Client: The target is a skeletal muscle-like myosin heavy chain from Clupeocephala, possibly just one domain of it. The site runs along a helical surface rich in leucine and methionine.

Target sequence: MILINTKKKLEADLLQVQGEVDDTVQEARNAEEKAKKAITDAAMMAEELKKEQDTSAHLERMKKNMEVTVKDLQHRLDEAESLAMKGGKKQLQKLESRVYELESMFFLYGVWMAVD

Starting minibinder, 65 residues: SPRKEASLAFFRLANSMLAETARDLVDLYRQITGGSFEEAIEALEEELEEAIEAVQENIEEAEAQ

In silico complex, binder last:
């Protein structure tokens, strides 16, 4: 009678321990799946960051190329001014105003791009 | 991205203004020279047109990415 009750209690304890082991194994599997997802998500974010860095570099090159063209236009306007006798002064003033506006726009764009 | 879209809109506007300024500059040179030096003026016109077109192509390429 006493040995039968002790055996029955030990068998119940073994079943409980097995259940606790199974639960721990499942928690480890769940943690592994969360880790795999986090690694995948980080890789996706890294790829998007690289695309944004590449785009930013391209936009900067475009800005610099356009600034060179604006500078060339200003030099051409200075040449035209030295050639102007009686005609073209109103047209020169209009073009100088547009170049000034373009220069101002690129300055403001540079300020805007520096603000986060 | 909103920042990319805003940048491309800025470049479109700036390039449109640049194209108009370049055209009017070429017209001014023709007026001042009275039609002399046409070969040099045409070379300048082509140079400016190529620069403006290159910017437009770069904008379209960036939009496709």
């Amino acid at each position: 009678m006493i040995l039968i009750n002790t055996k029955k209690k030990l068998e119940a304890d073994l079943l409980q321990v097995q259940g606790e082991v199974d639960d721990t194994v499942q928690e480890a599997r769940n943690a592994e799946e969360k880790a795999k997802k986090a690694i995948t998500d980080a890789a996706m974010m890294a790829e998007e960051l690289k695309k944004e860095q590449d785009t930013s570099a391209h936009l900067e090159r475009m800005k610099k190329n356009m600034e060179v063209t604006v500078k060339d236009l200003q030099h051409r306007l200075d040449e035209a001014e030295s050639l102007a006798m009686k005609g073209g002064k109103k047209q020169l003033q209009k073009l100088e105003s547009r170049v000034y506006e373009l220069e101002s726009m690129f300055f403001l764009y540079g300020v805007w791009m520096a603000v986060d | 991205s909103p920042r990319k879209e805003a940048s491309l809109a800025f470049f479109r506007l700036a390039n449109s203004m640049l194209a108009e300024t370049a055209r009017d500059l070429v017209d001014l040179y023709r007026q001042i020279t009275g039609g002399s030096f046409e070969e040099a003026i045409e070379a300048l016109e082509e140079e400016l047109e190529e620069a403006i077109e290159a910017v437009q192509e770069n904008i379209e390429e960036a939009e496709a990415q």

Consultant: Every structure and binding outcome here is a prediction from a modelled interface, not a measurement. The binder lays its first helix along the site, and its second helix adds contacts alongside.

Client: Each design builds on the best so far, the parent sequence. Say whether Ala14Lys/Tyr29Trp raises predicted binding.

Consultant: It doesn't; it lowers it sharply. In the parent sequence, Ala14 rests against target Phe106, while Tyr29 lies against target Arg76, Ala80 and Leu83 and hydrogen-bonds to Glu79 and the Arg76 backbone. The variant has no reliable pose. A charge beside Phe106 or the lost tyrosine hydroxyl could be responsible, but the two changes cannot be separated.

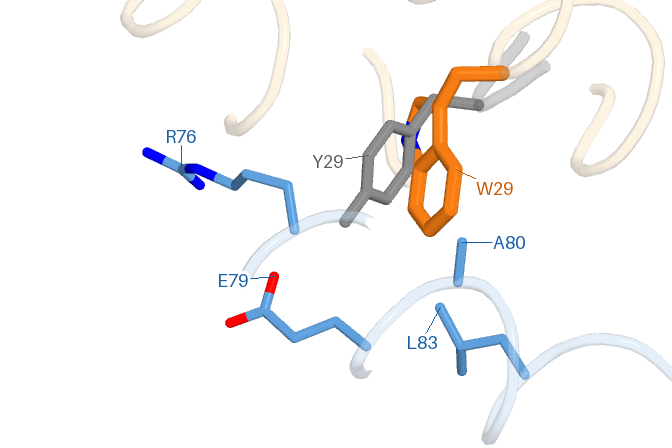
Tyr29Trp is laid onto the earlier design's pose, with the old side chain gray, the new one orange, and target Arg76, Glu79, Ala80 and Leu83 blue. Only one of the repeated predictions is pictured each time, with dashes for its possible hydrogen bonds; the text goes by what most predictions agree on, which may be fewer bonds.

Client: Is Leu28Ile/Asn58Gln predicted to be the better binder?

Consultant: No, predicted comparable. Ile28 keeps target Gln91, Leu92 and Leu95 but loses Gly88, and Gln58 meets target His58 and Met62 as asparagine does. Binder Gln31 loses its hydrogen bond to Gln91. Both changes preserve side-chain character, and neither is kept.

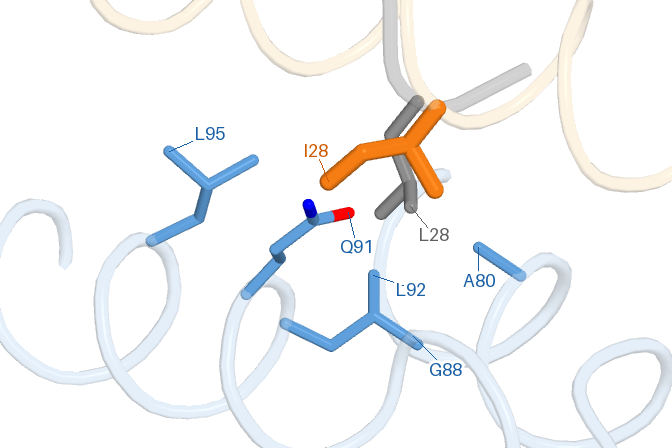
Leu28Ile is shown with target Gly88, Gln91, Leu92 and Leu95.

Client: I would like to know how Thr21Ile/Val55Asn compares with the parent sequence in affinity.

Consultant: It is predicted to outperform it, and becomes the parent sequence. Thr21, midway along the first helix, touches only target Leu73; isoleucine also reaches Arg98 and Val99. Asn55 keeps valine's contact with target Met66, while binder Glu20 loses its salt bridge to Arg98. Fuller nonpolar packing at position 21 is a plausible cause, though neither change appears alone.

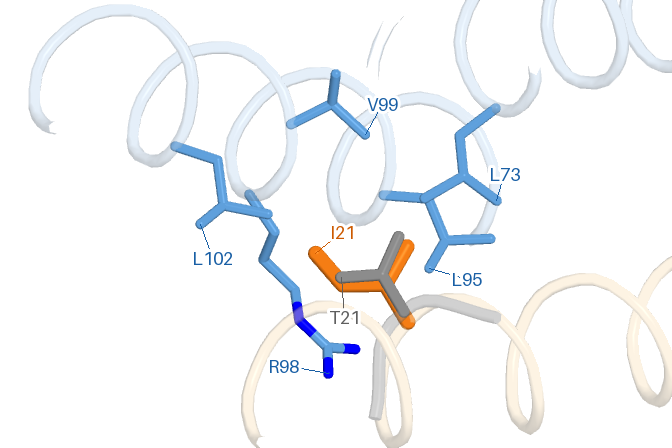
Thr21Ile is shown with target Leu73, Arg98, Val99 and Leu102.

Client: Say whether Phe11Tyr raises predicted binding.

Consultant: It doesn't; it lowers it. Phe11 sits among target Leu59, Met62, Lys63, Met66, Phe106 and Tyr109. Tyrosine keeps the first four but loses both aromatic partners, suggesting that this largely nonpolar pocket accommodates the added hydroxyl poorly. Phenylalanine stays.

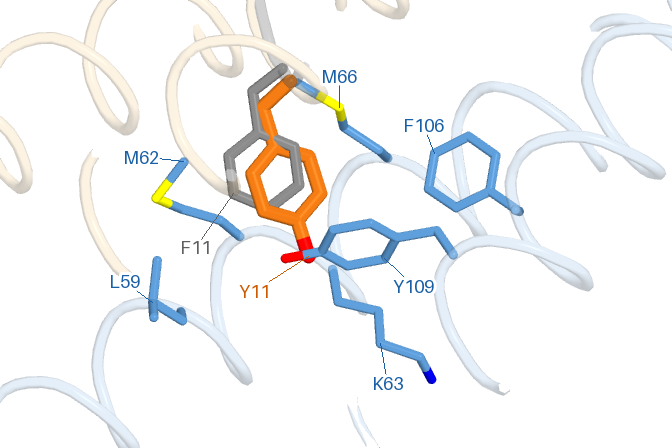
Phe11Tyr is shown with target Leu59, Met62, Met66, Phe106 and Tyr109.

Client: Is Leu44Phe/Ile59Val predicted to bind better?

Consultant: No, about the same, so neither change is kept. On the second helix, position 44 still meets target Arg76 and position 59 still meets target Met62. A larger side chain at one and a smaller one at the other seem tolerated together, although binder Leu28 and Gln31 lose some contacts.

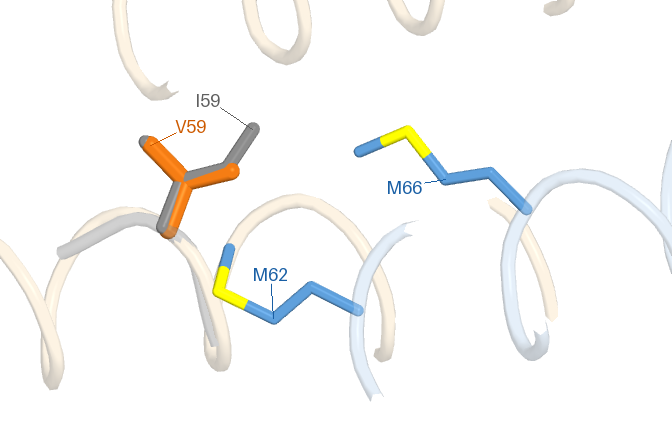
Ile59Val is shown with target Met62 and Met66.

Client: How does Tyr29Asn/Ala62Asn compare with the parent sequence?

Consultant: Its predicted affinity falls short. Asn29 only grazes target Ala80, giving up tyrosine's packing and its hydrogen bonds to target Glu79 and the backbone of Arg76 and Ala80. Binder position 62 touches target Met62 either way. Asparagine is probably too short to replace the ring at 29, though the paired change leaves that unproven.

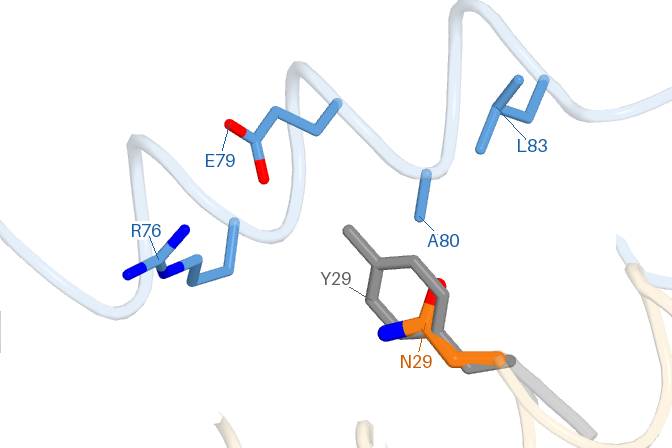
Tyr29Asn is shown with target Arg76, Glu79, Ala80 and Leu83.

Client: Say whether Leu28Phe/Gln31Lys raises binding.

Consultant: It doesn't; predicted binding is flat, and the parent sequence stands. Phe28 gains target Ala80 and loses Leu95, keeping Gly88, Gln91 and Leu92. Lys31 merely brushes target Gln91, where glutamine makes a hydrogen bond. The changes could each be neutral, or they could cancel.

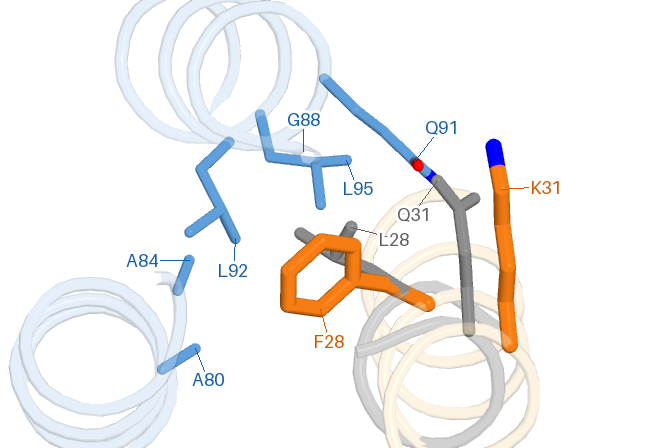
Leu28Phe/Gln31Lys is shown with target Ala80, Gly88, Gln91, Leu92 and Leu95.

Client: Is Phe11Val predicted to be the better binder?

Consultant: No, predicted far worse. Of the whole target pocket around the ring, valine reaches only Met66. Being nonpolar is apparently insufficient here: together with the tyrosine result, this suggests position 11 needs both reach and an apolar tip.

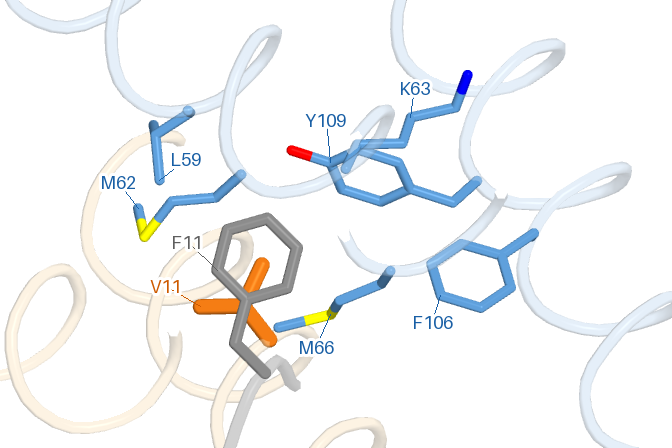
Phe11Val is shown with target Leu59, Met62, Met66, Phe106 and Tyr109.

Client: I would like to know how Ala62Lys compares in affinity.

Consultant: It is predicted to match the parent sequence closely and is not kept. Near the binder's C-terminus, lysine trades alanine's contact with target Met62 for one with His58. This position probably lies at the rim, where a charge can stay in water.

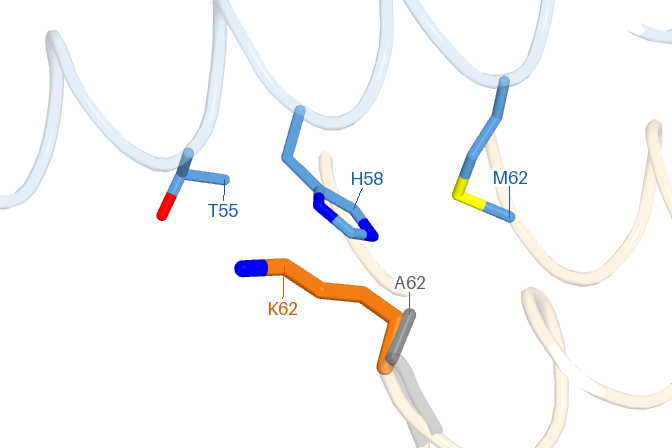
Ala62Lys is shown with target Thr55, His58 and Met62.

Client: Say whether Ala22Val raises binding.

Consultant: It doesn't; computed binding is level, so alanine stays. Either residue only skims target Leu73, so the added bulk seems to find little surface to cover.

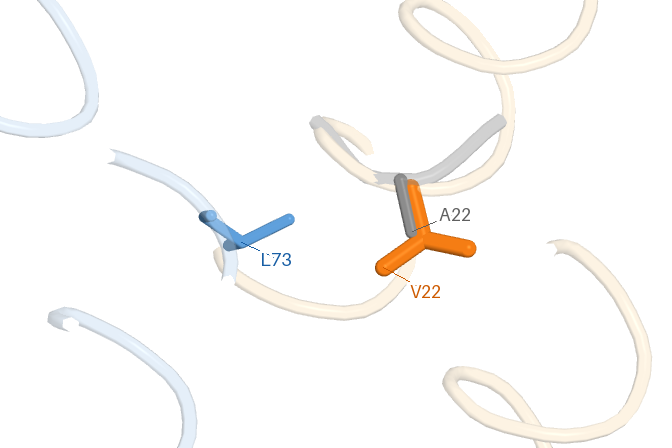
Ala22Val is shown with target Leu73.

Client: Is Leu8Ser predicted to bind better?

Consultant: No, predicted worse. Leu8 lightly touches target Leu59 and Met62, and serine makes no lasting contact. So small a loss hardly explains the result. Leucine may shelter the neighboring pocket or support the binder's helix better than serine does.

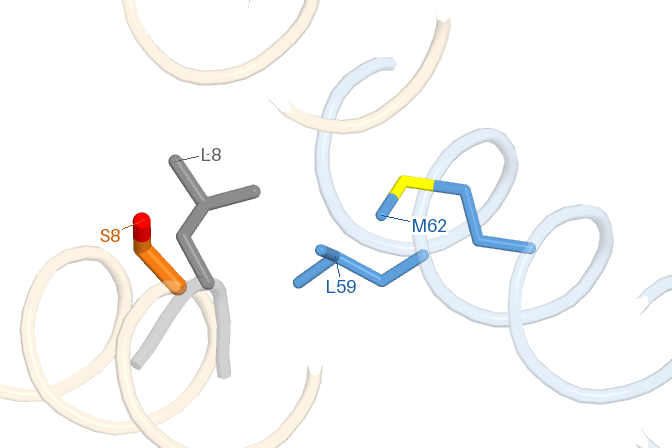
Leu8Ser is shown with target Leu59 and Met62.

Client: How does Leu28Phe alone compare with the parent sequence?

Consultant: It outperforms it in predicted affinity and is carried forward. The ring again gains target Ala80 and gives up Leu95, perhaps filling the space beside small Ala80 and Gly88 more fully. Binder Glu20 regains its salt bridge to target Arg98, but that also happens in weaker designs. Since Leu28Phe/Gln31Lys is flat on the same parent sequence, Lys31 appears to cancel the benefit.

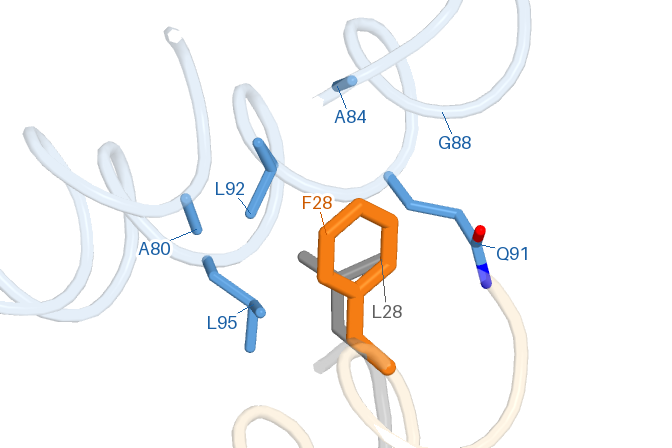
Leu28Phe is shown with target Ala80, Ala84, Gly88, Gln91, Leu92 and Leu95.

Client: Say whether Ala22Gly/Gln31Lys raises predicted binding.

Consultant: It doesn't; it lowers it. Gly22, like alanine, scarcely reaches target Leu73, and Lys31 again forfeits the hydrogen bond to target Gln91. Binder Asn55 also loses a hydrogen bond to target Thr69. This fits a cost for lysine, but glycine may loosen the helix too.

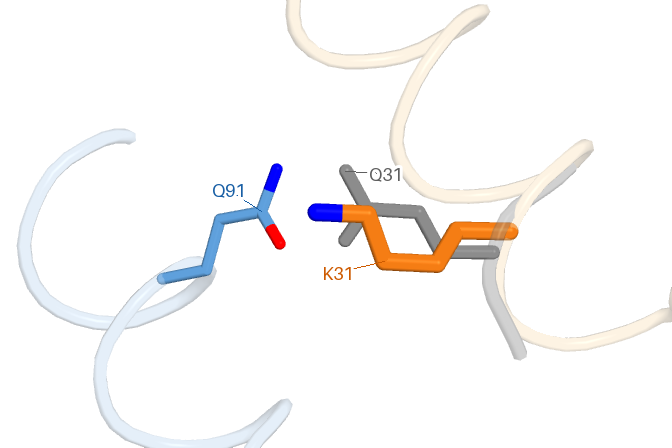
Gln31Lys is shown with target Gln91.

Client: Is Asn15Leu/Leu18Ile predicted to be the better binder?

Consultant: Yes, predicted better, and it becomes the parent sequence. Leu15 replaces a polar amide against target Met66, plausibly a better match for methionine. Ile18 keeps target Val70 and Leu102 while exchanging Thr69 for Leu73, and binder Leu25 regains target Leu77. Both changes make the contacts more hydrophobic, and the credit belongs to the pair.

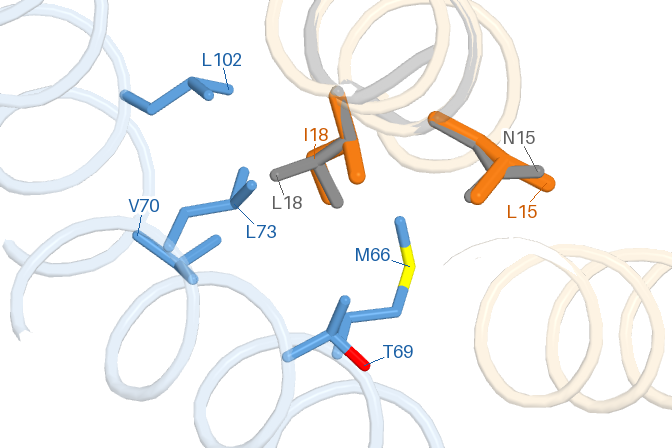
Asn15Leu/Leu18Ile is shown with target Met66, Thr69, Val70, Leu73 and Leu102.

Client: I would like to know how Leu15Phe/Ile18Leu compares in affinity.

Consultant: It is predicted to fall far short of the parent sequence. Phe15 hardly touches target Met66, although Leu18 keeps isoleucine's partners and adds target Thr69. Farther along, binder Phe28 loses target Ala84, and Tyr29 its bond to the target's Arg76 backbone. Leu18 is tolerated in earlier designs, so a poorly fitting ring at 15 is the likelier cause, though the reversal may contribute.

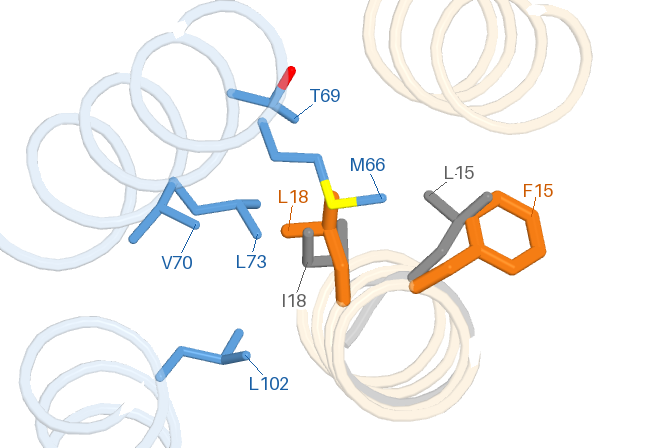
Leu15Phe/Ile18Leu is shown with target Met66, Thr69, Val70, Leu73 and Leu102.

Client: Say whether Ala14Ile/Leu15Gln raises predicted binding.

Consultant: It doesn't; it lowers it. Ile14 adds target Met66, Leu102 and Met105 to alanine's contact with Phe106, but Gln15 nearly loses Met66. Binder Phe11 also loses target Phe106, and Ile18 loses target Leu73. Bulk at 14 may crowd its neighbors, or glutamine may suit methionine less well than leucine does.

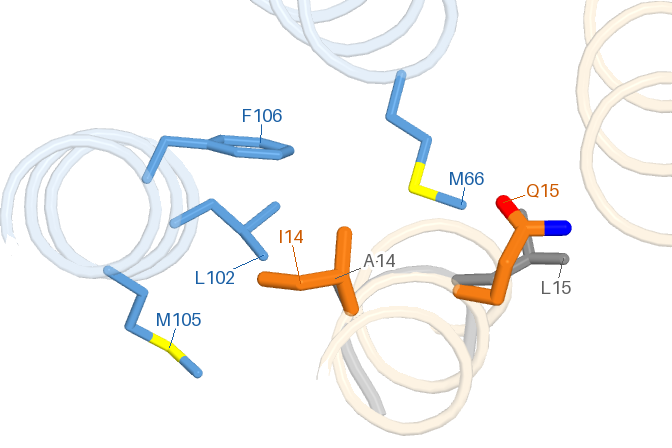
Ala14Ile/Leu15Gln is shown with target Met66, Leu102, Met105 and Phe106.

Client: Which design is best overall?

Consultant: The one carrying Asn15Leu/Leu18Ile/Thr21Ile/Leu28Phe/Val55Asn, which is predicted to bind far better than the start and has a confidently modelled interface.

Final sequence: SPRKEASLAFFRLALSMIAEIARDLVDFYRQITGGSFEEAIEALEEELEEAIEANQENIEEAEAQ

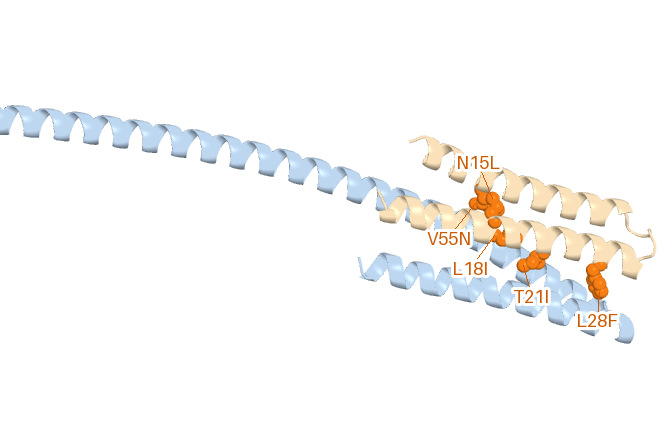
The final complex is shown with the target pale blue, the binder pale orange, and side chains that differ from the start as orange spheres.

Client: What does this target want from a binder?

Consultant: The predictions favor a continuous nonpolar stripe along the binder's first helix, with aromatic rings toward each end. Phe11 fills the pocket around target Met62, Phe106 and Tyr109, Phe28 lies beside target Ala80 and Gly88, and Tyr29 hydrogen-bonds to the target backbone. Between them, paired changes point to small Ala14 and aliphatic Leu15, Ile18 and Ile21, the latter three covering target Met66, Val70, Leu73 and Leu102. Binder Glu20 and Asp24 flank the stripe with salt bridges to target Arg98, and second-helix positions 44, 58, 59 and 62 look more forgiving.

The predictions also favor keeping binder Leu8 and Gln31, and avoiding a small or hydroxyl-bearing side chain at 11. Less certainly, because the changes come in pairs, they argue against charge or bulk at 14, a ring or amide at 15, glycine at 22, and replacing Tyr29.